# Mutating a minibinder against a DUF2442 protein

A methionine sits in a short loop between two strands of the target, a DUF2442 domain-containing protein from Bacteroidales. Nearby lie a tyrosine, a histidine and a run of acidic residues. An 85-residue helical minibinder is modelled against this surface. Every structure and binding outcome here is computed, and none is measured.

Target sequence: MNNPKISFENGYIHLTTRDKREGKLPIRLYPRLYNASHEQLQDYYFSPMGIHWPKLDEDLSFEGFFLTENHPKNNSALCKLFFEYPELNLRQVAKSAGLNTTLLQQYVDGHKKPSAERLKQIEEYIHRLGKELSEYCLSAIE

Starting binder: MSKKEVKKIIKKLKKILKNLKKNPDNRDVKVGLRELIRQLEYYVASDDEDDEEVVKKIVNRFKKLIKKYSKNYKKYIDIVDKLFQ

Binder helix 2 lies across the site, with D28 and V31 against that methionine, the target's M49, and R34 and R38 facing its acidic D57–D59 stretch. Helix 3 reaches the target's P48, M49, L67 and E69. Each step mutates the binder and is compared with the parent sequence, the best design up to that point.

## Step 1: A45L

A45L leaves computed binding about level. Neither side chain at this helix 2 position makes steady contact with the target, so the added bulk seems to have nothing to grip. Binder E35 stops packing on target L67. The parent sequence stays.

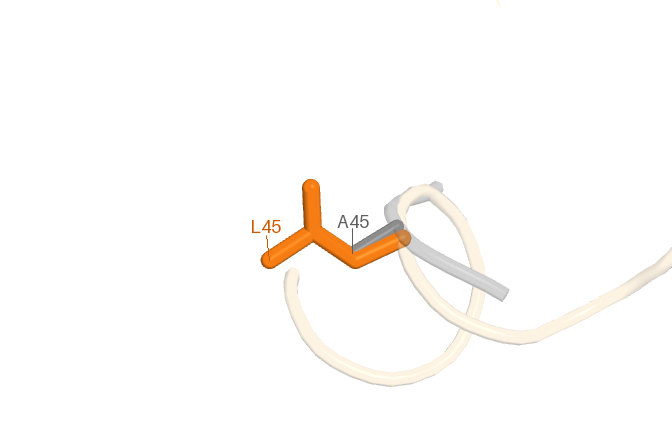
A45L, with no target residue near enough to draw; close-ups show the old side chain in gray, the new in orange and target residues in blue. Only one of the repeated predictions is pictured each time, with dashes for its possible hydrogen bonds; only those that persist from model to model count as bonds in the text.

## Step 2: D28M and Y69V

D28M with Y69V is strongly disfavored by the calculation and is dropped. Binder D28 had hydrogen-bonded to target S47, and Y69 of helix 3 had rested on target P48 and M49. The variant has no reliable placement. Losing either the carboxylate or the ring could be responsible.

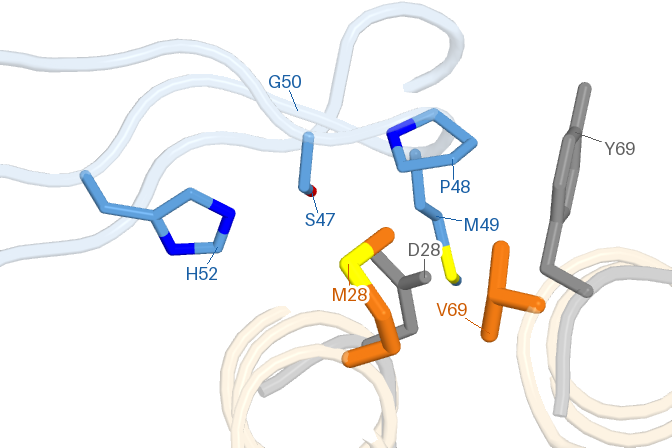
D28M and Y69V beside target S47, P48 and M49.

## Step 3: K22D

K22D is predicted to bind more tightly and becomes the parent sequence. The lysine in this binder loop had no stable partner, whereas aspartate hydrogen-bonds to target Y45. Binder K21 gives up its salt bridge to target D57, and K30 gains packing on target D59. The benefit could come from the new bond or from removing lysine.

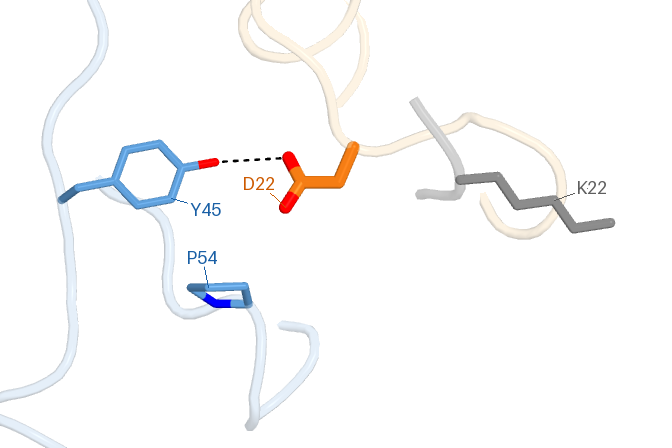
K22D with target Y45 and P54.

## Step 4: R34S and E35R

With R34S and E35R, computed binding falls steeply, and neither is kept. Binder R34 had formed salt bridges with target D57, E58 and D59, while E35 hydrogen-bonded to target S61 and N70. No dependable pose emerges. Serine lacks arginine's reach and charge, and arginine reverses glutamate's charge, so both are suspects.

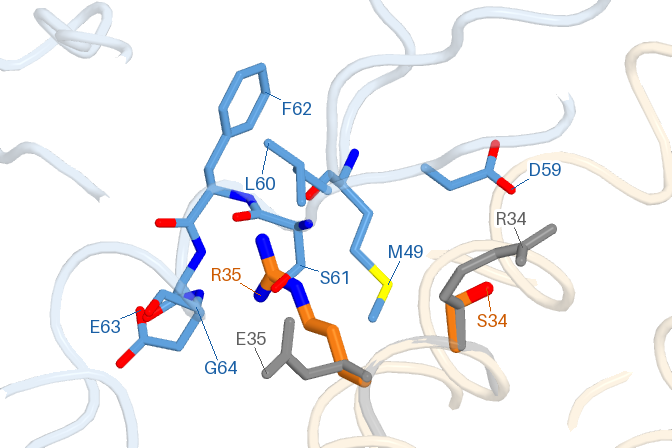
R34S and E35R near target D59, L60 and S61.

## Step 5: G32L

G32L is far inferior by the score and is discarded. The helix 2 glycine only grazed target M49, and leucine packs against it. However, binder K30 loses its salt bridge to target D59, and V31 and Q39 lose packing on target L60 and L67. The leucine probably acts as a wedge where the helix needs to lie close.

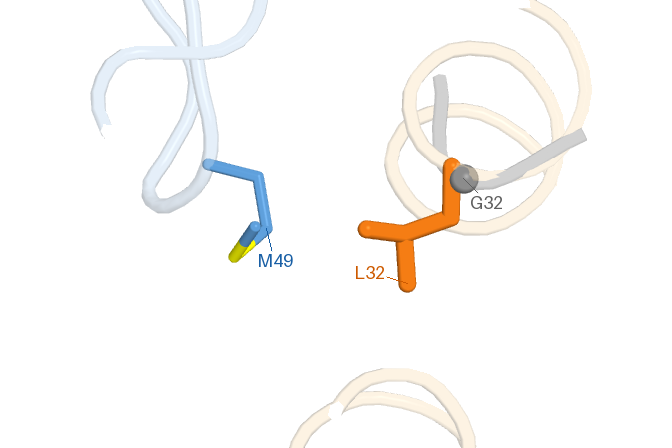
G32L against target M49.

## Step 6: D28Y and E35K

D28Y with E35K is predicted to bind much more weakly, so the parent sequence stands. Tyrosine replaces the small carboxylate that bonded to target S47 and the M49 backbone, while lysine replaces the hydrogen-bond acceptor facing target S61 and N70. The model cannot place this variant with confidence, and the two effects cannot be separated.

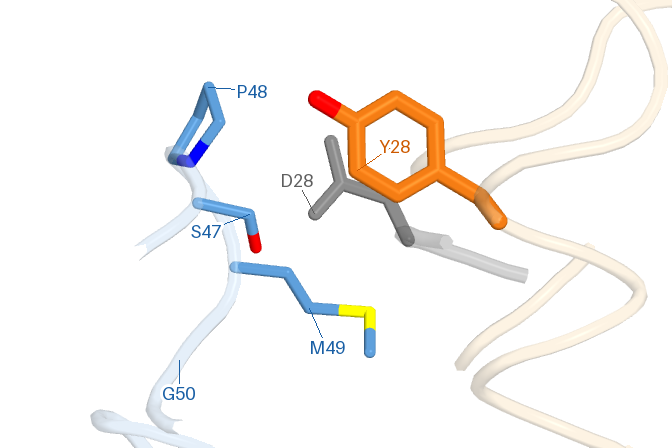
D28Y at target S47, P48, M49 and G50.

## Step 7: K30P

Computed binding goes down with K30P, which is not retained. The binder's lysine had salt-bridged to target D57 and D59, whereas proline just brushes D59. Proline also lacks a backbone NH and may distort helix 2.

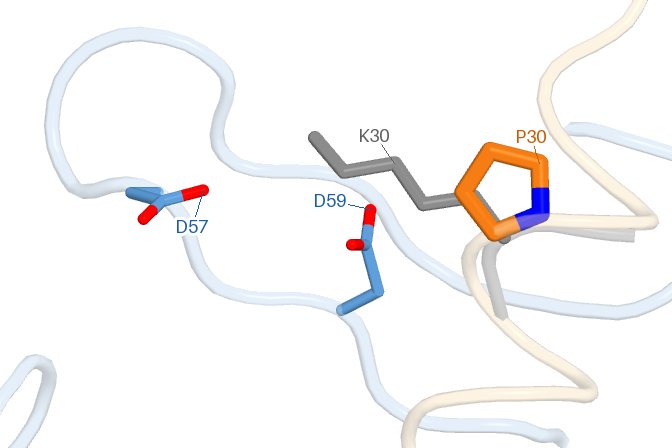
K30P near target D57 and D59.

## Step 8: R38L and L65F

The calculation heavily disfavors R38L with L65F, and both are dropped. Binder R38 had packed on target Y30, paired with E58 and bonded to the D59 backbone. Leucine cannot supply those polar contacts. On helix 3, phenylalanine might also crowd target M49 and E63, where L65 sat. With no trustworthy pose, the cause stays uncertain.

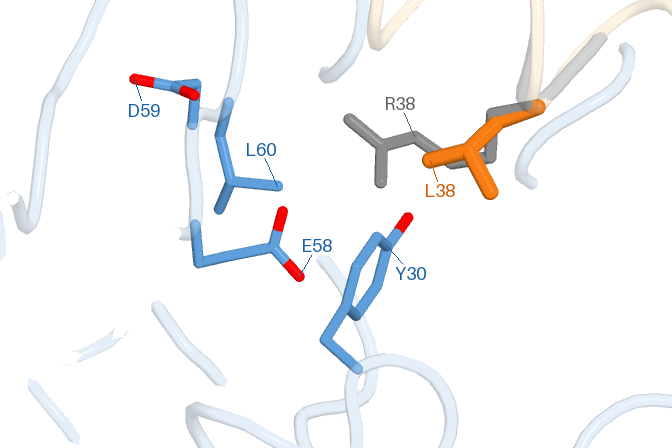
R38L with target Y30, E58, D59 and L60.

## Step 9: D22L

D22L makes little difference to predicted binding, and D22 stays. Leucine loses the hydrogen bond to target Y45 and finds no replacement. That bond therefore looks dispensable, and step 3 may owe more to removing lysine.

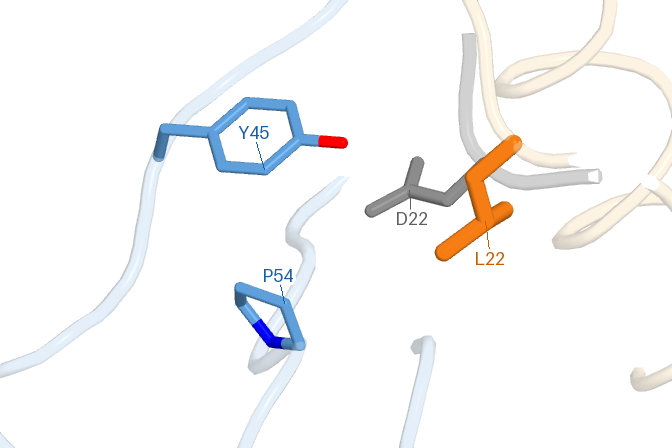
D22L with target Y45 and P54.

## Step 10: V54R and L65E

V54R with L65E is superior by the score, and both enter the parent sequence. On binder helix 3, position 54 has no lasting target contact before or after. E65 packs on target M49 and E63 just as leucine did. The contacts do not explain the gain or show which mutation supplies it.

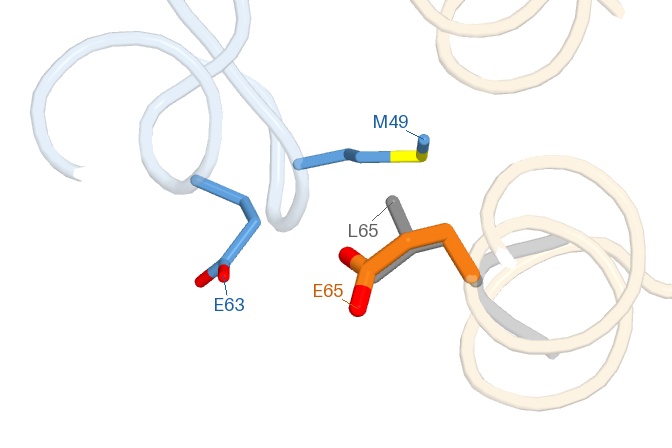
L65E beside target M49 and E63.

## Step 11: K30E and Y69F

K30E with Y69F is predicted to bind more weakly and is set aside. Binder position 30 trades a salt bridge with target D57 for a negative charge close to target D59, although K21 regains its bridge to D57. F69 preserves the packing on target P48 and M49. Charge repulsion is the likelier cause, but neither mutation is tested alone.

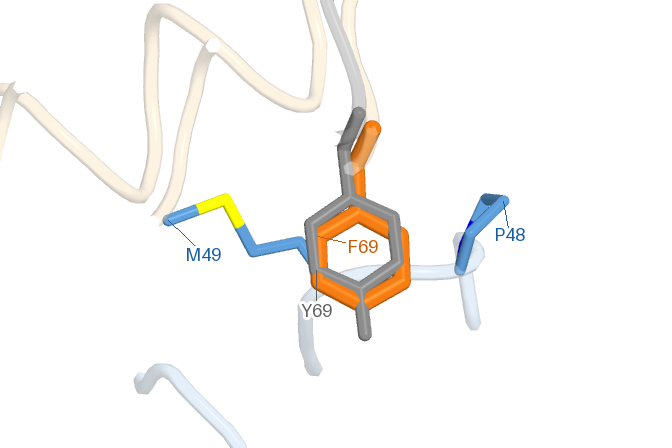
Y69F against target P48 and M49.

## Step 12: R34K and E35S

Computed binding declines with R34K and E35S, leaving the parent sequence unchanged. Binder K34 keeps arginine's salt bridges to target D57–D59. S35, however, loses the hydrogen bonds to target S61 and N70 and hardly reaches L67, while binder Q39 also loses its bond to N70. This points toward the shortened position 35, without clearing lysine.

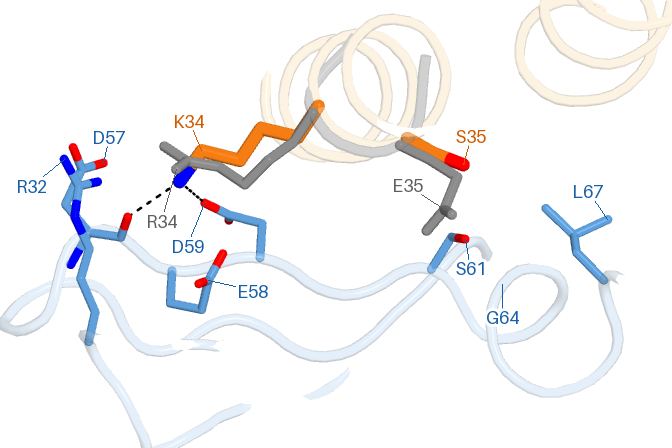
R34K and E35S near target D57–D59, S61 and L67.

## Step 13: D25E and R27W

The calculation favors D25E with R27W, and the pair is carried forward. Binder position 25 has no steady target contact either way. R27 had bonded to and packed on target Y45, while W27 spreads across Y45, S47 and H52. Binder D22 and K30 now meet H52 as V31 leaves it. A broad ring plausibly suits this aromatic patch, though its contribution is not isolated.

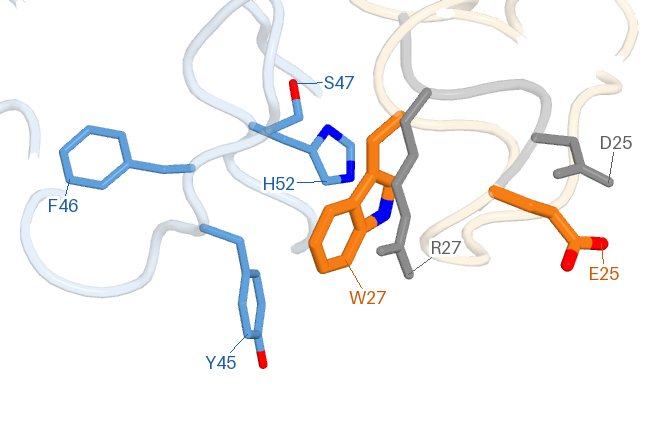
R27W and D25E with target Y45, F46, S47 and H52.

## Step 14: W27F and I77A

W27F with I77A is inferior by the score and is not adopted. F27 still packs on target Y45, S47 and H52, but binder D22 and K30 lose H52 as V31 returns to it. Position 77, in binder helix 4, has no steady target contact, so any harm from alanine would be indirect, perhaps through the fold.

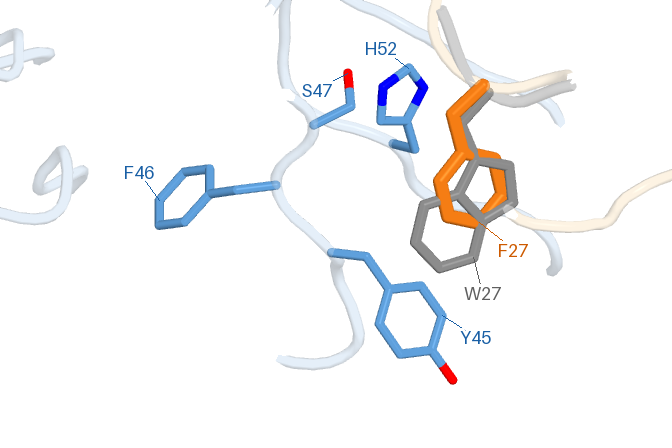
W27F with target Y45, F46, S47 and H52.

## Step 15: D28N

D28N sends computed binding sharply down, and aspartate stays. Asparagine still touches target M49 but loses the hydrogen bonds to S47 and the M49 backbone. Binder D22 shifts from target H52 to Y45. Since size hardly changes, the carboxylate itself appears important, consistent with the large drops in the pairs containing D28M and D28Y.

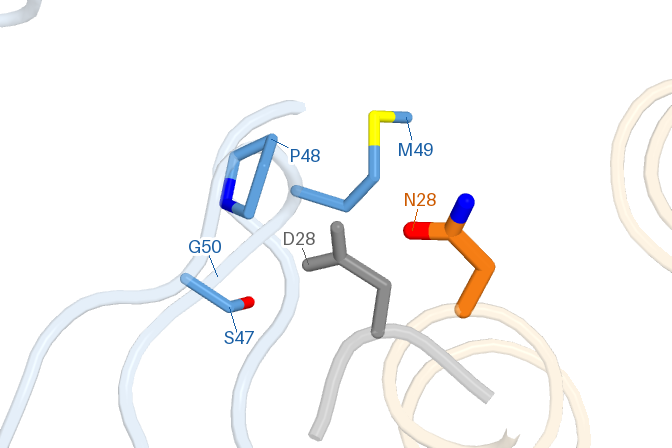
D28N at target S47, P48, M49 and G50.

## Step 16: Q39N

Q39N comes out roughly even by the score, so Q39 remains. The shorter helix 2 amide keeps its hydrogen bond to target N70 but no longer packs on L67, suggesting that this packing adds little.

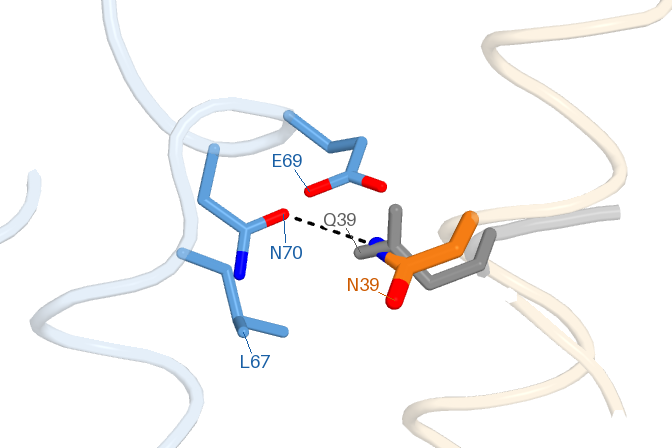
Q39N with target L67, E69 and N70.

## Step 17: W27A and Y42N

Predicted binding holds about steady with W27A and Y42N, and the parent sequence is kept. Binder A27 still touches target Y45 and H52, and V31 returns to H52 as D22 and K30 leave it. Y42 had only skimmed target Y30, E69 and N70, and N42 has no steady contact. Unless Y42N masks a loss, tryptophan is not essential, which casts suspicion on I77A in step 14.

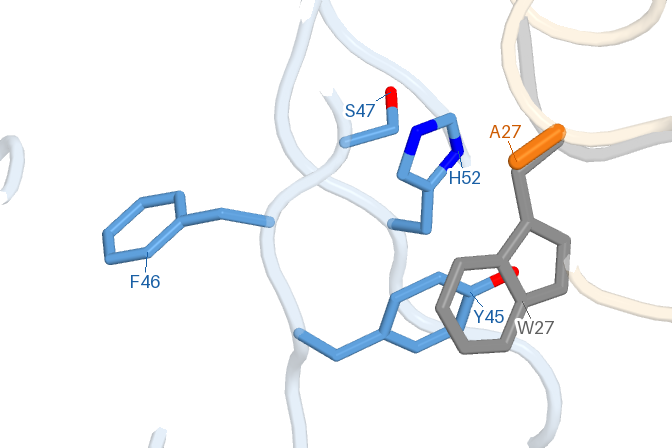
W27A with target Y45, F46, S47 and H52.

## The resulting design

The best design comes from step 13 and carries K22D, D25E, R27W, V54R and L65E. It is far superior to the starting binder by the score, and its interface is predicted with confidence.

Final binder: MSKKEVKKIIKKLKKILKNLKDNPENWDVKVGLRELIRQLEYYVASDDEDDEERVKKIVNRFKKEIKKYSKNYKKYIDIVDKLFQ

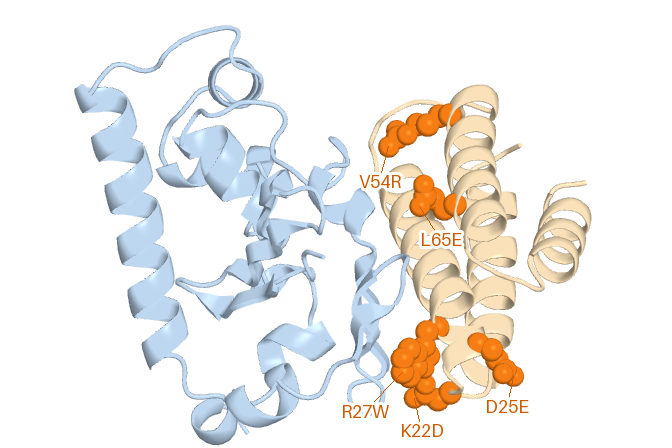
The final complex, with the target pale blue, the binder pale orange and side chains that differ from the start as orange spheres.

## What this target wants from a binder

The predictions favor a helix lying close to the target's M49 loop. The clearest preferences come from single mutations: aspartate at binder position 28, bonding to target S47 and the M49 backbone, and glycine over leucine at 32. Binder V31, I66 and Y69 surround M49 in the model, though none is tested alone.

Paired mutations suggest keeping positive side chains at binder positions 34 and 38, facing target D57–D59, and glutamate at 35 to reach target S61 and N70. Lysine is favored at binder position 30, although it ends up packing on target H52.

Binder positions 22, 27, 39, 42 and 45 look more forgiving, and position 65 accepts glutamate. The predictions argue against lysine at 22, replacing the carboxylate at 28, proline or probably an acid at 30, bulk at 32, and probably a short or positive side chain at 35.